# A nanobody against a Fido domain, one step at a time

The surface this nanobody covers on its target, a Fido domain-containing protein, is made of neighbouring helices and a loop, largely nonpolar with charged side chains among them. All structures and binding effects here come from computation rather than measurement.

Target sequence: MSIHYLSGEEVLTVGSRACGFEVTVGERPQFEANVARPAASAFGEDAFPDLWTKGAALLHAFATTQTLVDGNKRTAWAAAWTFLIINAAAPMFPASELDGDYAEQLVLQIAAGELSVEQIAVRLRDMAPQG

Starting nanobody: QVQLQESGGGTVQPGGSLKLSCSAAPENYKRFFLWGWFRQAPGQEREFVAGIILILDTAYYADSVKGRFTISRDNAMNAVYLQMNSVKAEDTAVYYCAAAEDPYLGSGGVFKVYWGQGTQVTVSS

Backbone model:
């Protein structure tokens, strides 16, 4: 089964939608590295072995770096969940609301460097709708 | 108030085709990031069928319908469609349209999900 990795254009598109304004890249090399991160591999093995850790890696990359002029956290959140949804990691469609306050606190913890990718993946899986 | 209007349900023979539609008022259609179709057979839980992320024009499907069903949209009609081909008896169900707003951070910022009333699809000889 092939995985749909988001392109840089797709990340900017969903980020701009989530922000309500057009997000712009401030640090192009880091932006491209962030976009590529979920697909990272070494010696034929994925650095992030499942969809949850791949989504967490994308979220972590954008939340902890200042690659966009504005909207880094919202773009990080939107990109990660878009990735998880289109690859069927969650119940393929949010059947119920996600907890927006919990989500905001989680992203702030990530941006502060408090969580590993593995810890983020657990948190994302635990909050996914059970629809 | 958000209202999703499904139509196109009915009876179809095995191997046949049917097209479902779901529409919303223009101002509500613009709010939606994600559209989907779910179905529920008697005595079963509601299950996901197909979804589309409008802004990416990216469709995704449950394994049980891949290759047979296609989700699409028409922005001029403020509508999303489910083309059901090669239908089987197990496709018999009430089909529900669903739509969700953007993933959003902060108080009150959630995937808000809205549901239609459902339309019956019956596959019979």
């Amino acid at each position: 089964m092939s995985i749909h990795y988001l392109s840089g254009e797709e990340v900017l598109t969903v980020g701009s939608r989530a922000c309500g304004f057009e997000v712009t890249v401030g640090e192009r090399p880091q932006f491209e590295a962030n976009v590529a991160r979920p697909a990272a591999s070494a010696f034929g093995e994925d650095a992030f072995p499942d969809l949850w850790t791949k989504g967490a890696a994308l979220l972590h990359a954008f939340a902890t770096t200042q690659t966009l002029v504005d909207g880094n956290k919202r773009t990080a959140w939107a990109a990660a969940w878009t990735f998880l949804i289109i690859n069927a990691a969650a119940p393929m469609f949010p059947a119920s609301e996600l907890d927006g306050d919990y989500a905001e606190q989680l992203v702030l913890q990530i941006a502060a460097g408090e969580l590993s990718v593995e810890q983020i993946a657990v948190r994302l899986r635990d909050m996914a709708p059970q629809g | 108030q958000v209202q999703l209007q499904e139509s196109g349900g009915g009876t179809v023979q095995p191997g046949g085709s049917l097209k479902l539609s779901c529409s919303a008022a223009p101002e509500n259609y613009k709010r939606f990031f994600l559209w989907g179709w779910f179905r529920q057979a008697p005595g079963q839980e509601r299950e996901f069928v197909a979804g589309i992320i409008l802004i990416l024009d990216t469709a995704y499907y449950a394994d049980s319908v891949k290759g047979r069903f296609t989700i699409s949209r028409d922005n001029a009609m403020n509508a999303v469609y489910l083309q059901m081909n090669s239908v089987k008896a197990e496709d018999t169900a009430v089909y529900y349209c669903a739509a969700a707003e953007d993933p959003y951070l902060g108080s009150g910022g959630v995937f808000k999900v809205y549901w239609g009333q459902g339309t019956q699809v019956t596959v019979s000889s």

Numbering is sequential along each chain, with no antibody scheme. At the start, the binder's CDR1 and CDR2 loops lie against the target helix bearing Val14 and Arg17. CDR2 also reaches target Ile85 and Ile86, framework phenylalanines cover target Met92 and Phe93, and CDR3 extends toward target Trp77. Each step edits the working design, the best binder so far.

## Step 1

How is predicted binding affected by isoleucine in place of Ala99 and tyrosine in place of Asp102, both in CDR3?

Negatively, and by a lot. Tyr102 rests on target Val14, Arg17 and Ala18, but its neutral ring cannot replace the aspartate's salt bridge to that arginine. Binder Arg31 and Phe32 also lose their backbone hydrogen bonds to it. Position 99 only grazes the target either way, so the disrupted polar network is the likelier cause.

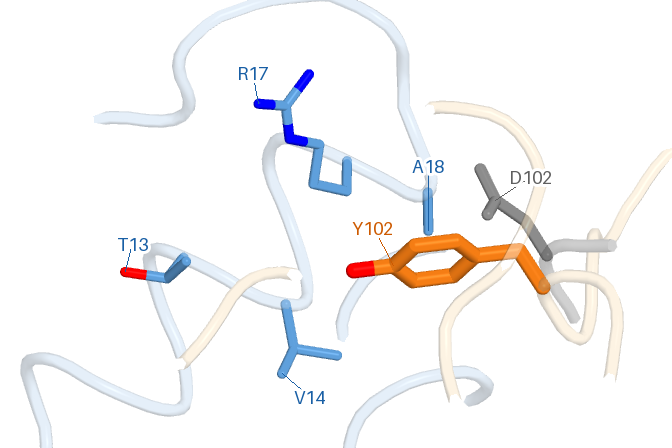
Tyrosine in place of Asp102 near target Val14, Arg17 and Ala18, with the old side chain gray, the new one orange and target residues blue. Dashes in these pictures mark polar contacts in a single prediction; only those that persist from model to model count as bonds in the text.

## Step 2

Do valine in place of Ala100, serine in place of Tyr104 and isoleucine in place of Val113 make a predicted downgrade?

Yes, a large one. Of these CDR3 residues, only Val113 had a firm contact, with target Ser96. The variant cannot be placed reliably on the target, so contacts offer no explanation.

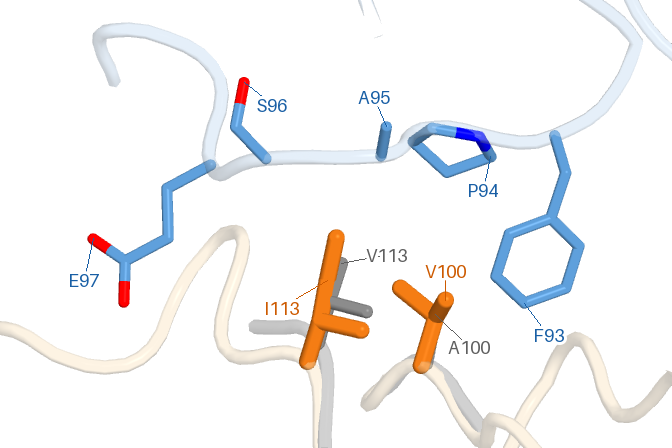
Isoleucine in place of Val113 and valine in place of Ala100, overlaid on the earlier pose near target Phe93, Pro94 and Ser96.

## Step 3

Do phenylalanine in place of Thr58 in CDR2 and isoleucine in place of Gly109 in CDR3 favour modelled binding or disfavour it?

Neither, it seems. Phe58 turns glancing contacts with target His4 and Ile86 into packing, and Ile109 reaches target Glu97. The extra contact brings no clear benefit, and the working design stays.

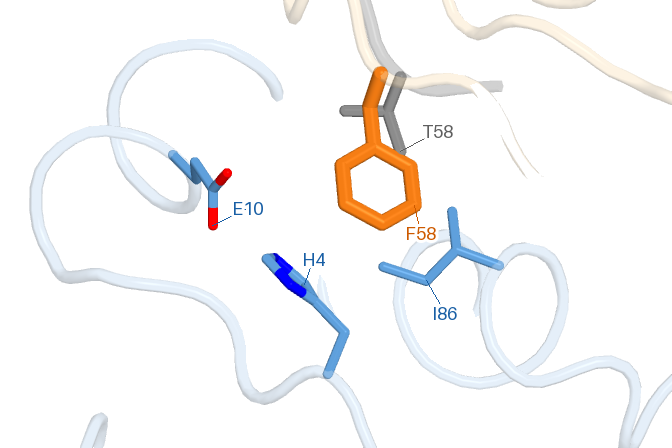
Phenylalanine in place of Thr58 beside target His4, Glu10 and Ile86.

## Step 4

With arginine in place of Pro103, phenylalanine in place of Tyr104 and leucine in place of Val113, is the predicted result a gain, a loss or neutral?

Neutral, so nothing is kept. Phe104 settles against target Ile85 and Phe93, which suit an aromatic ring, and Leu113 trades target Ser96 for Pro94 and Ala95. Arg103 finds no lasting partner, and binder Phe32 loses its bond to target Arg17. These changes may cancel.

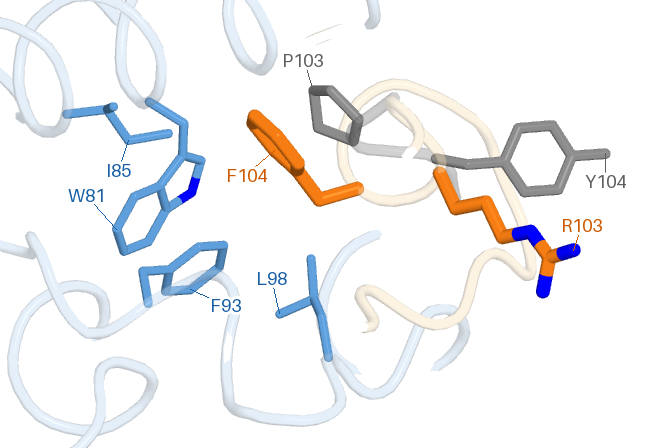
Phenylalanine in place of Tyr104 and arginine in place of Pro103, with target Trp81, Ile85, Phe93 and Leu98.

## Step 5

Where do phenylalanine in place of Pro103, alanine in place of Leu105 and aspartate in place of Gly109 leave the binder in predicted binding?

Level with the working design, which stays. Ala105 gives up the leucine's contacts with target Lys73, Arg74, Trp77 and Val107, and Asp109 holds nothing steadily. Phe103 finds target Trp81 and Ile85, so one hydrophobic contact may be standing in for another.

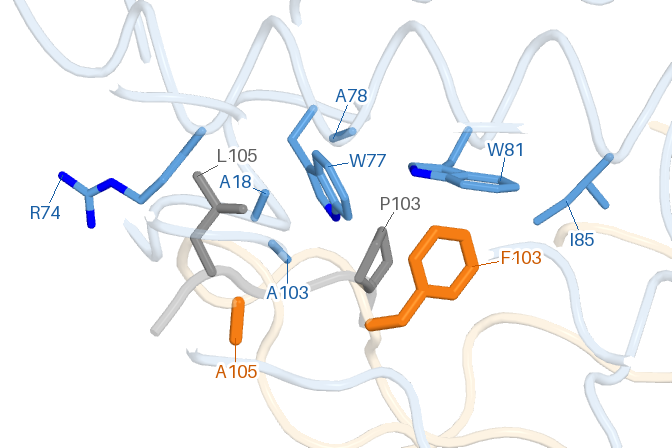
Phenylalanine in place of Pro103 and alanine in place of Leu105, near target Arg74, Trp77, Trp81 and Ile85.

## Step 6

Is the binder expected to be worse with aspartate in place of Ile53 in CDR2 and asparagine in place of Val110 in CDR3?

Yes, much worse. Ile53 covered target Ile86, and Val110 lay against target Glu97 and Leu98. Both polar replacements lose that packing, and the binder shifts. A charge beside a nonpolar patch is probably costly, though the two edits cannot be separated.

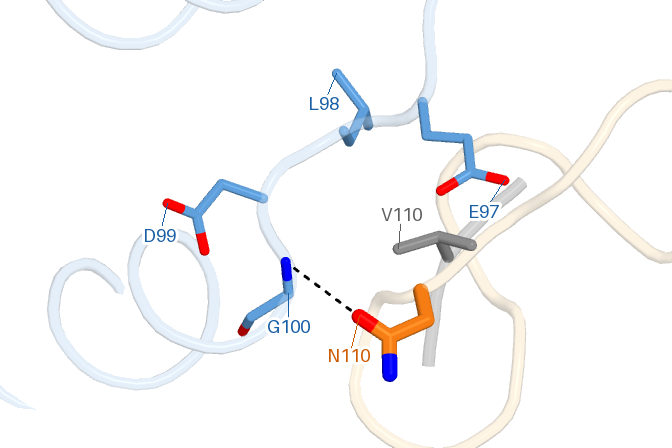
Asparagine in place of Val110, with target Glu97, Leu98 and Gly100.

## Step 7

What happens to predicted binding with asparagine in place of Ser107, isoleucine in place of Val110 and leucine in place of Val113?

It falls. Asn107 loses the serine's faint contacts. Ile110 keeps target Leu98 and exchanges Glu97 for Trp77, while Leu113 moves onto target Phe93 and Pro94. These are reasonable hydrophobic pairings, and they do not explain the decline.

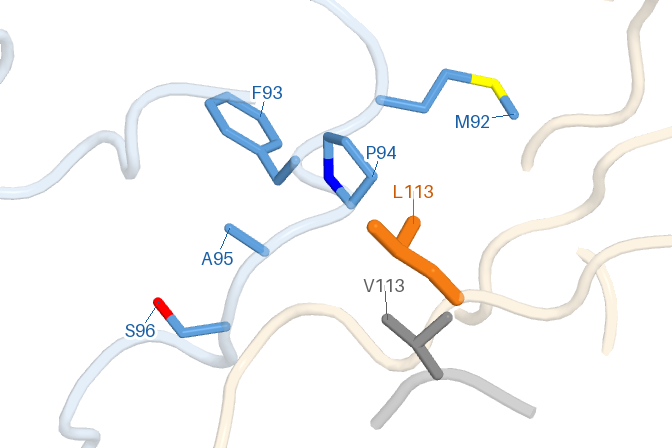
Leucine in place of Val113 beside target Phe93, Pro94 and Ser96.

## Step 8

Should tyrosine in place of both Phe32 and Phe33, with lysine in place of Leu34, count as a predicted downgrade?

Yes, a severe one. In CDR1, Tyr32 loses the backbone bond to target Arg17, and Tyr33 leaves target Val14 to hydrogen-bond with Thr82. Lys34 bonds to the backbone of target Met92 but gives up the leucine's hold on Ile85 and Pro94. The new bonds probably cannot pay for lost packing and a charge in greasy surroundings.

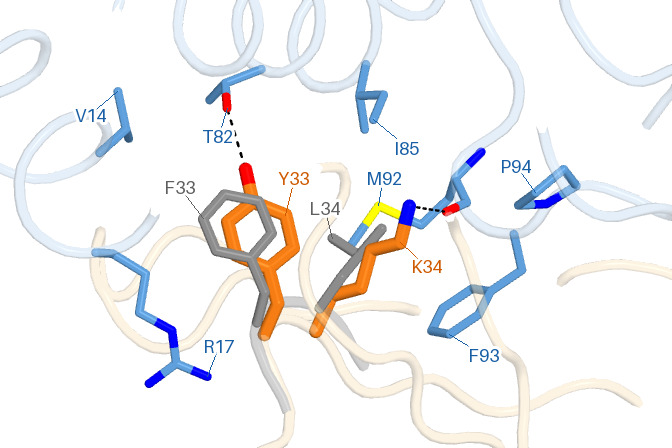
Lysine in place of Leu34 and tyrosine in place of Phe33, among target Val14, Thr82, Ile85, Met92 and Phe93.

## Step 9

Do the predictions favour or disfavour tyrosine in place of Leu105, serine in place of Gly106 and tyrosine in place of Phe111?

They strongly disfavour them. The binder shifts, and Tyr105 moves to target Ala103 and Glu104. Phe111 lay against target Trp81, Ile85, Pro94 and Leu98, whereas Tyr111 keeps only Pro94. Ser106 makes no stable contact, and losing a flexible glycine may reshape CDR3.

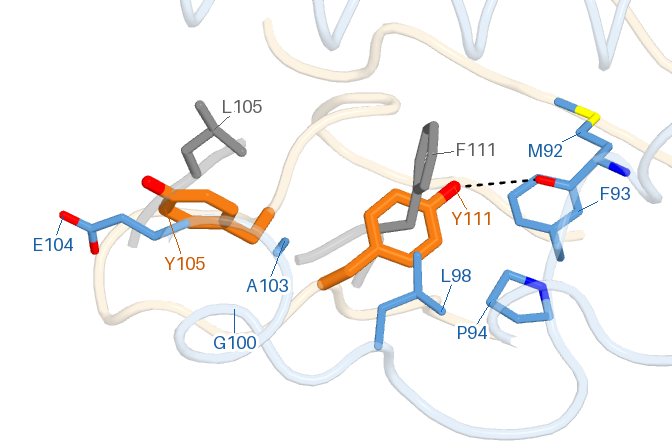
Tyrosine in place of both Phe111 and Leu105, with target Pro94, Leu98, Ala103 and Glu104.

## Step 10

Is threonine in place of Leu105, with tyrosine in place of Ser107, a gain, a loss or neutral for computed binding?

A heavy loss. Tyr107 takes over the leucine's site around target Trp77, while Thr105 only brushes target Ala18. However, the pose moves, and binder Arg31 and Phe32 lose their bonds to target Arg17. Filling one site apparently cannot make up for disturbing another.

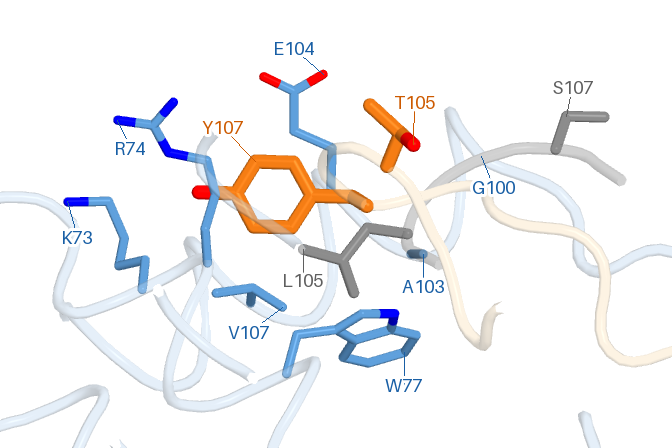
Tyrosine in place of Ser107 and threonine in place of Leu105, near target Lys73, Arg74, Trp77 and Val107.

## Step 11

With phenylalanine in place of Leu105 and serine in place of Gly106, where does the variant stand in predicted binding?

Far behind the working design. Phe105 finds no steady contact, Ser106 just grazes target Ala18, and the binder shifts. Step 5 tolerated losing the leucine, so the missing glycine, shared with step 9, is a suspect, though never tested alone.

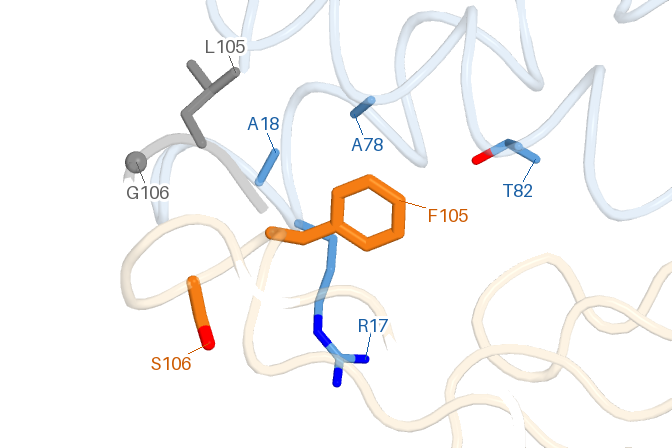
Phenylalanine in place of Leu105 and serine in place of Gly106, with target Arg17, Ala18, Ala78 and Thr82.

## Step 12

Is binding predicted to be worse with tryptophan in place of Phe32, phenylalanine in place of Leu34 and glutamate in place of Tyr60?

Yes, far worse. Trp32 keeps the backbone bond to target Arg17, while Phe34 trades target Ile85 and Pro94 for Met92. In CDR2, Tyr60 covered target Ile85, Ile86 and Met92 and bonded to the methionine's backbone. Glu60 does none of this in the shifted pose, plausibly because a carboxylate suits that oily patch poorly.

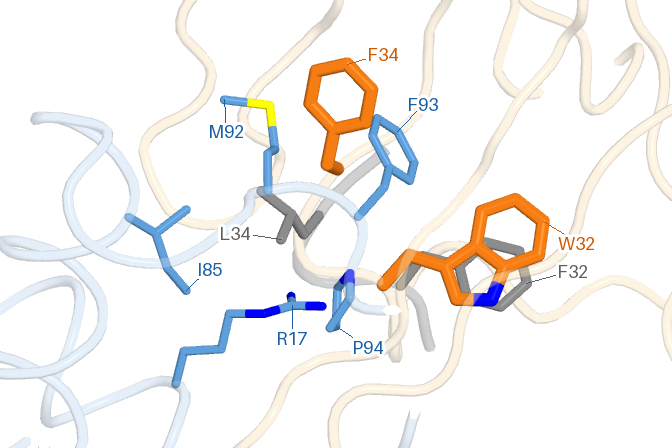
Phenylalanine in place of Leu34 and tryptophan in place of Phe32, near target Arg17, Ile85, Met92 and Phe93.

## Step 13

How do tryptophan in place of Phe33, threonine in place of Asp102 and alanine in place of Pro103 affect modelled binding?

Very negatively. The pose changes, Trp33 moves from target Val14 to Arg17, and Ala103 has no stable contact. Thr102 cannot form the salt bridge, and binder Arg31 loses its bond to the same arginine. As in step 1, the missing charge may matter.

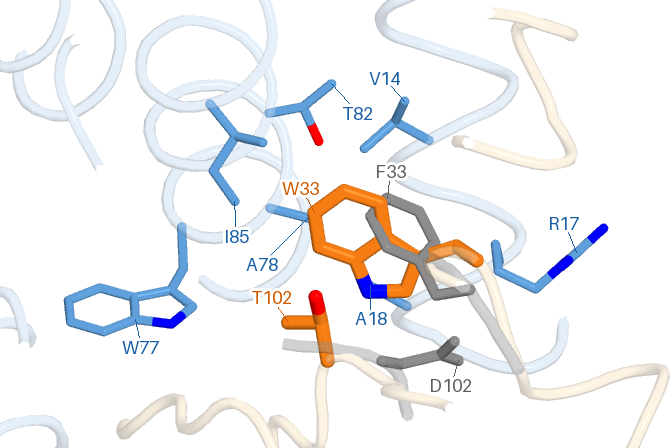
Tryptophan in place of Phe33 and threonine in place of Asp102, with target Val14, Arg17, Ala18 and Trp77.

## Step 14

Is tryptophan in place of both Tyr60 and Phe111 a predicted downgrade?

No, an upgrade, and both edits enter the working design. Trp60 still covers target Ile85, Ile86 and Met92, and its hydrogen bond now goes to the Ile85 backbone. A broad ring carrying a donor seems well matched here. Trp111 keeps target Pro94 and adds Glu97, leaving Trp81, Ile85 and Leu98. The binder resettles, with its Leu34 reaching target Met92 and its Thr58 reaching target His4. Neither edit can be credited alone.

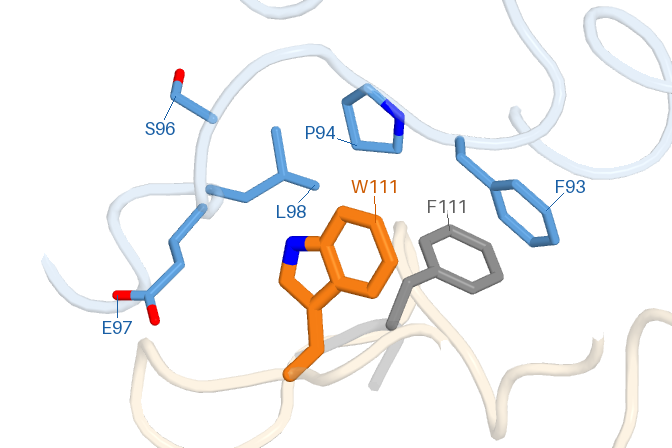
Tryptophan in place of Phe111 beside target Pro94, Glu97 and Leu98.

## Step 15

Do threonine in place of Tyr104 and isoleucine in place of Gly109 favour predicted binding or disfavour it?

They disfavour it. In the working design, Tyr104 now lies among target Trp81, Ile85, Pro94 and Leu98, with hydrogen bonds involving Trp77 and the Pro91 backbone. Thr104 hardly reaches the target, and the pose shifts. Ile109 meets target Glu97, as it did harmlessly in step 3, so the lost ring is the likelier cause.

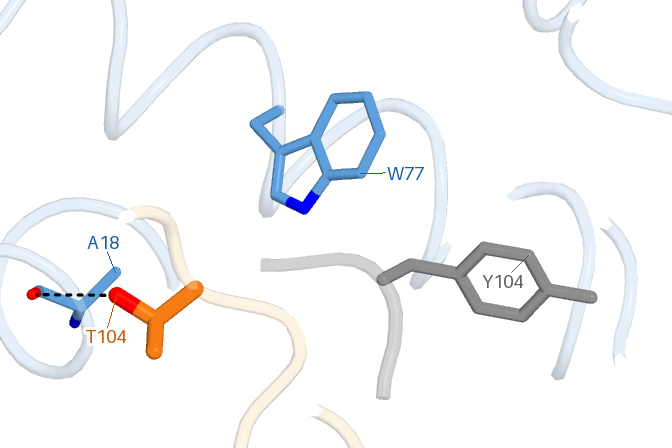
Threonine in place of Tyr104, with target Ala18 and Trp77.

## Step 16

Would valine in place of both Ile55 and Pro103 be labelled a predicted gain, loss or neutral change?

A large loss. In CDR2, Ile55 spans target Thr13, Val14 and Arg17, but the shorter valine reaches only Thr13. Val103 gives up the proline's contact with target Pro94. Thinner packing at either site could be responsible.

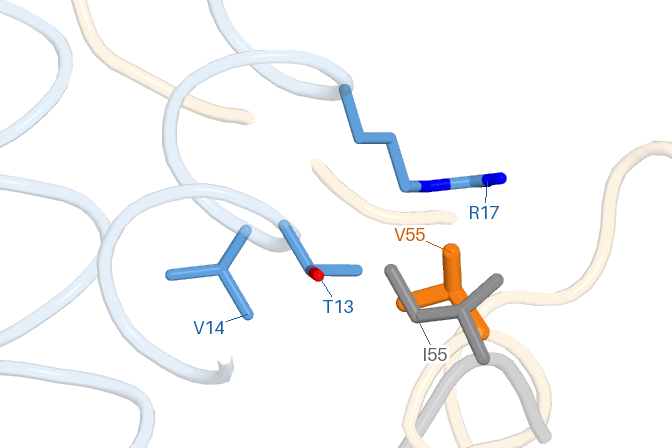
Valine in place of Ile55 beside target Thr13, Val14 and Arg17.

## Step 17

Where does tryptophan in place of both Ala98 and Asp102, with isoleucine in place of Leu105, put the binder's expected affinity?

Well behind the working design. Trp102 lies on target Arg17 without a salt bridge. Trp98 moves from target Phe93 to Pro94, and binder Leu34 and Phe38 lose Phe93 too, suggesting that the bulk pries this region apart. Ile105 gains packing around target Trp77 in the shifted pose, apparently too little to compensate.

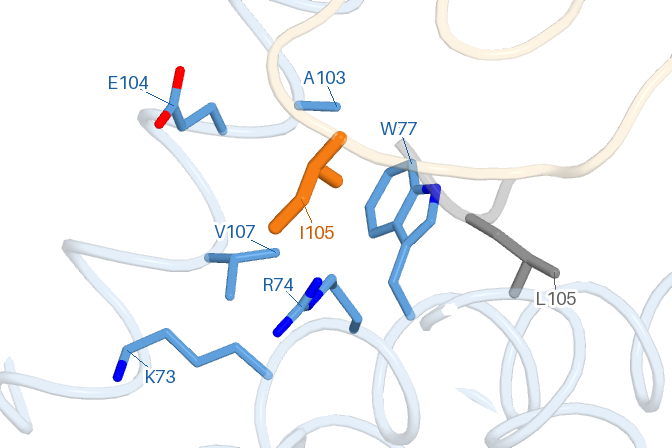
Isoleucine in place of Leu105 among target Arg74, Trp77, Ala103, Glu104 and Val107.

## Step 18

Is the binder predicted to be worse with valine in place of Thr58, isoleucine in place of Val110 and glutamine in place of Trp111?

No, it is predicted to bind better, and all three edits are kept. Val58 retains target His4 and Ile86 with a methyl replacing a hydroxyl. Ile110 packs against target Phe93 and Pro94, where the valine only skimmed Glu97. Gln111 has no steady contact, so a ring there appears dispensable. Ile110 also appeared in the poorer variant of step 7, so any benefit may depend on its surroundings.

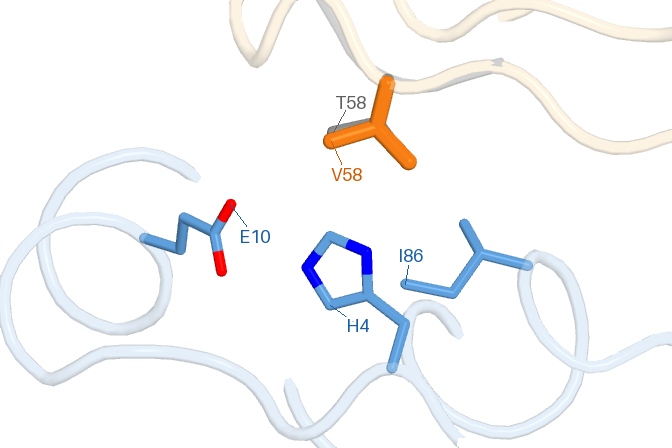
Valine in place of Thr58 beside target His4, Glu10 and Ile86.

## What this target wants

The best design overall comes from step 18 and carries Val58, Trp60, Ile110 and Gln111. It is predicted to bind far better than the start, with a confidently modelled interface.

Final nanobody: QVQLQESGGGTVQPGGSLKLSCSAAPENYKRFFLWGWFRQAPGQEREFVAGIILILDVAWYADSVKGRFTISRDNAMNAVYLQMNSVKAEDTAVYYCAAAEDPYLGSGGIQKVYWGQGTQVTVSS

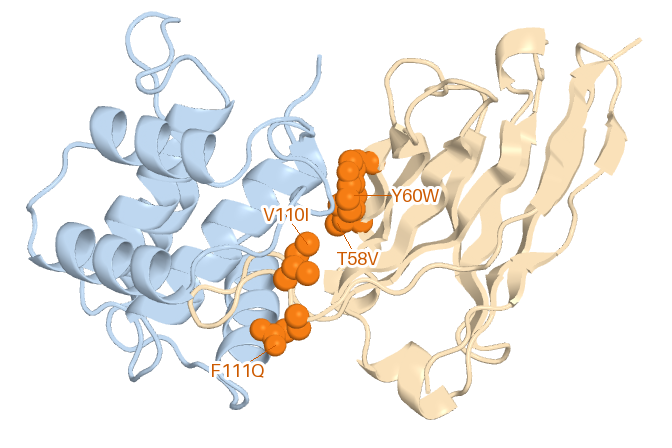
The final complex, with the target pale blue, the binder pale orange and side chains that differ from the start as orange spheres.

The predictions favour a hydrophobic interface with a polar anchor at target Arg17, held by binder Asp102 and backbone bonds from binder Arg31 and Glu101. Binder Phe33, Ile55 and Leu56 supply nonpolar cover for that helix.

Around target Ile85 and Ile86, they favour aliphatic side chains at binder positions 53 and 58, and aromatic rings able to hydrogen-bond at 60 and 104. Target Met92 and Phe93 suit a nonpolar cluster that includes binder Leu34, Phe38, Phe48, a small Ala98 and Ile110.

Since edits always came in groups, the cautions are inferences. The predictions argue against removing the charge at binder position 102, adding charge at 34, 53 or 60, shrinking 55 or 104, enlarging 98, or replacing Gly106. Extra packing offers little predicted benefit when it comes at the expense of these contacts.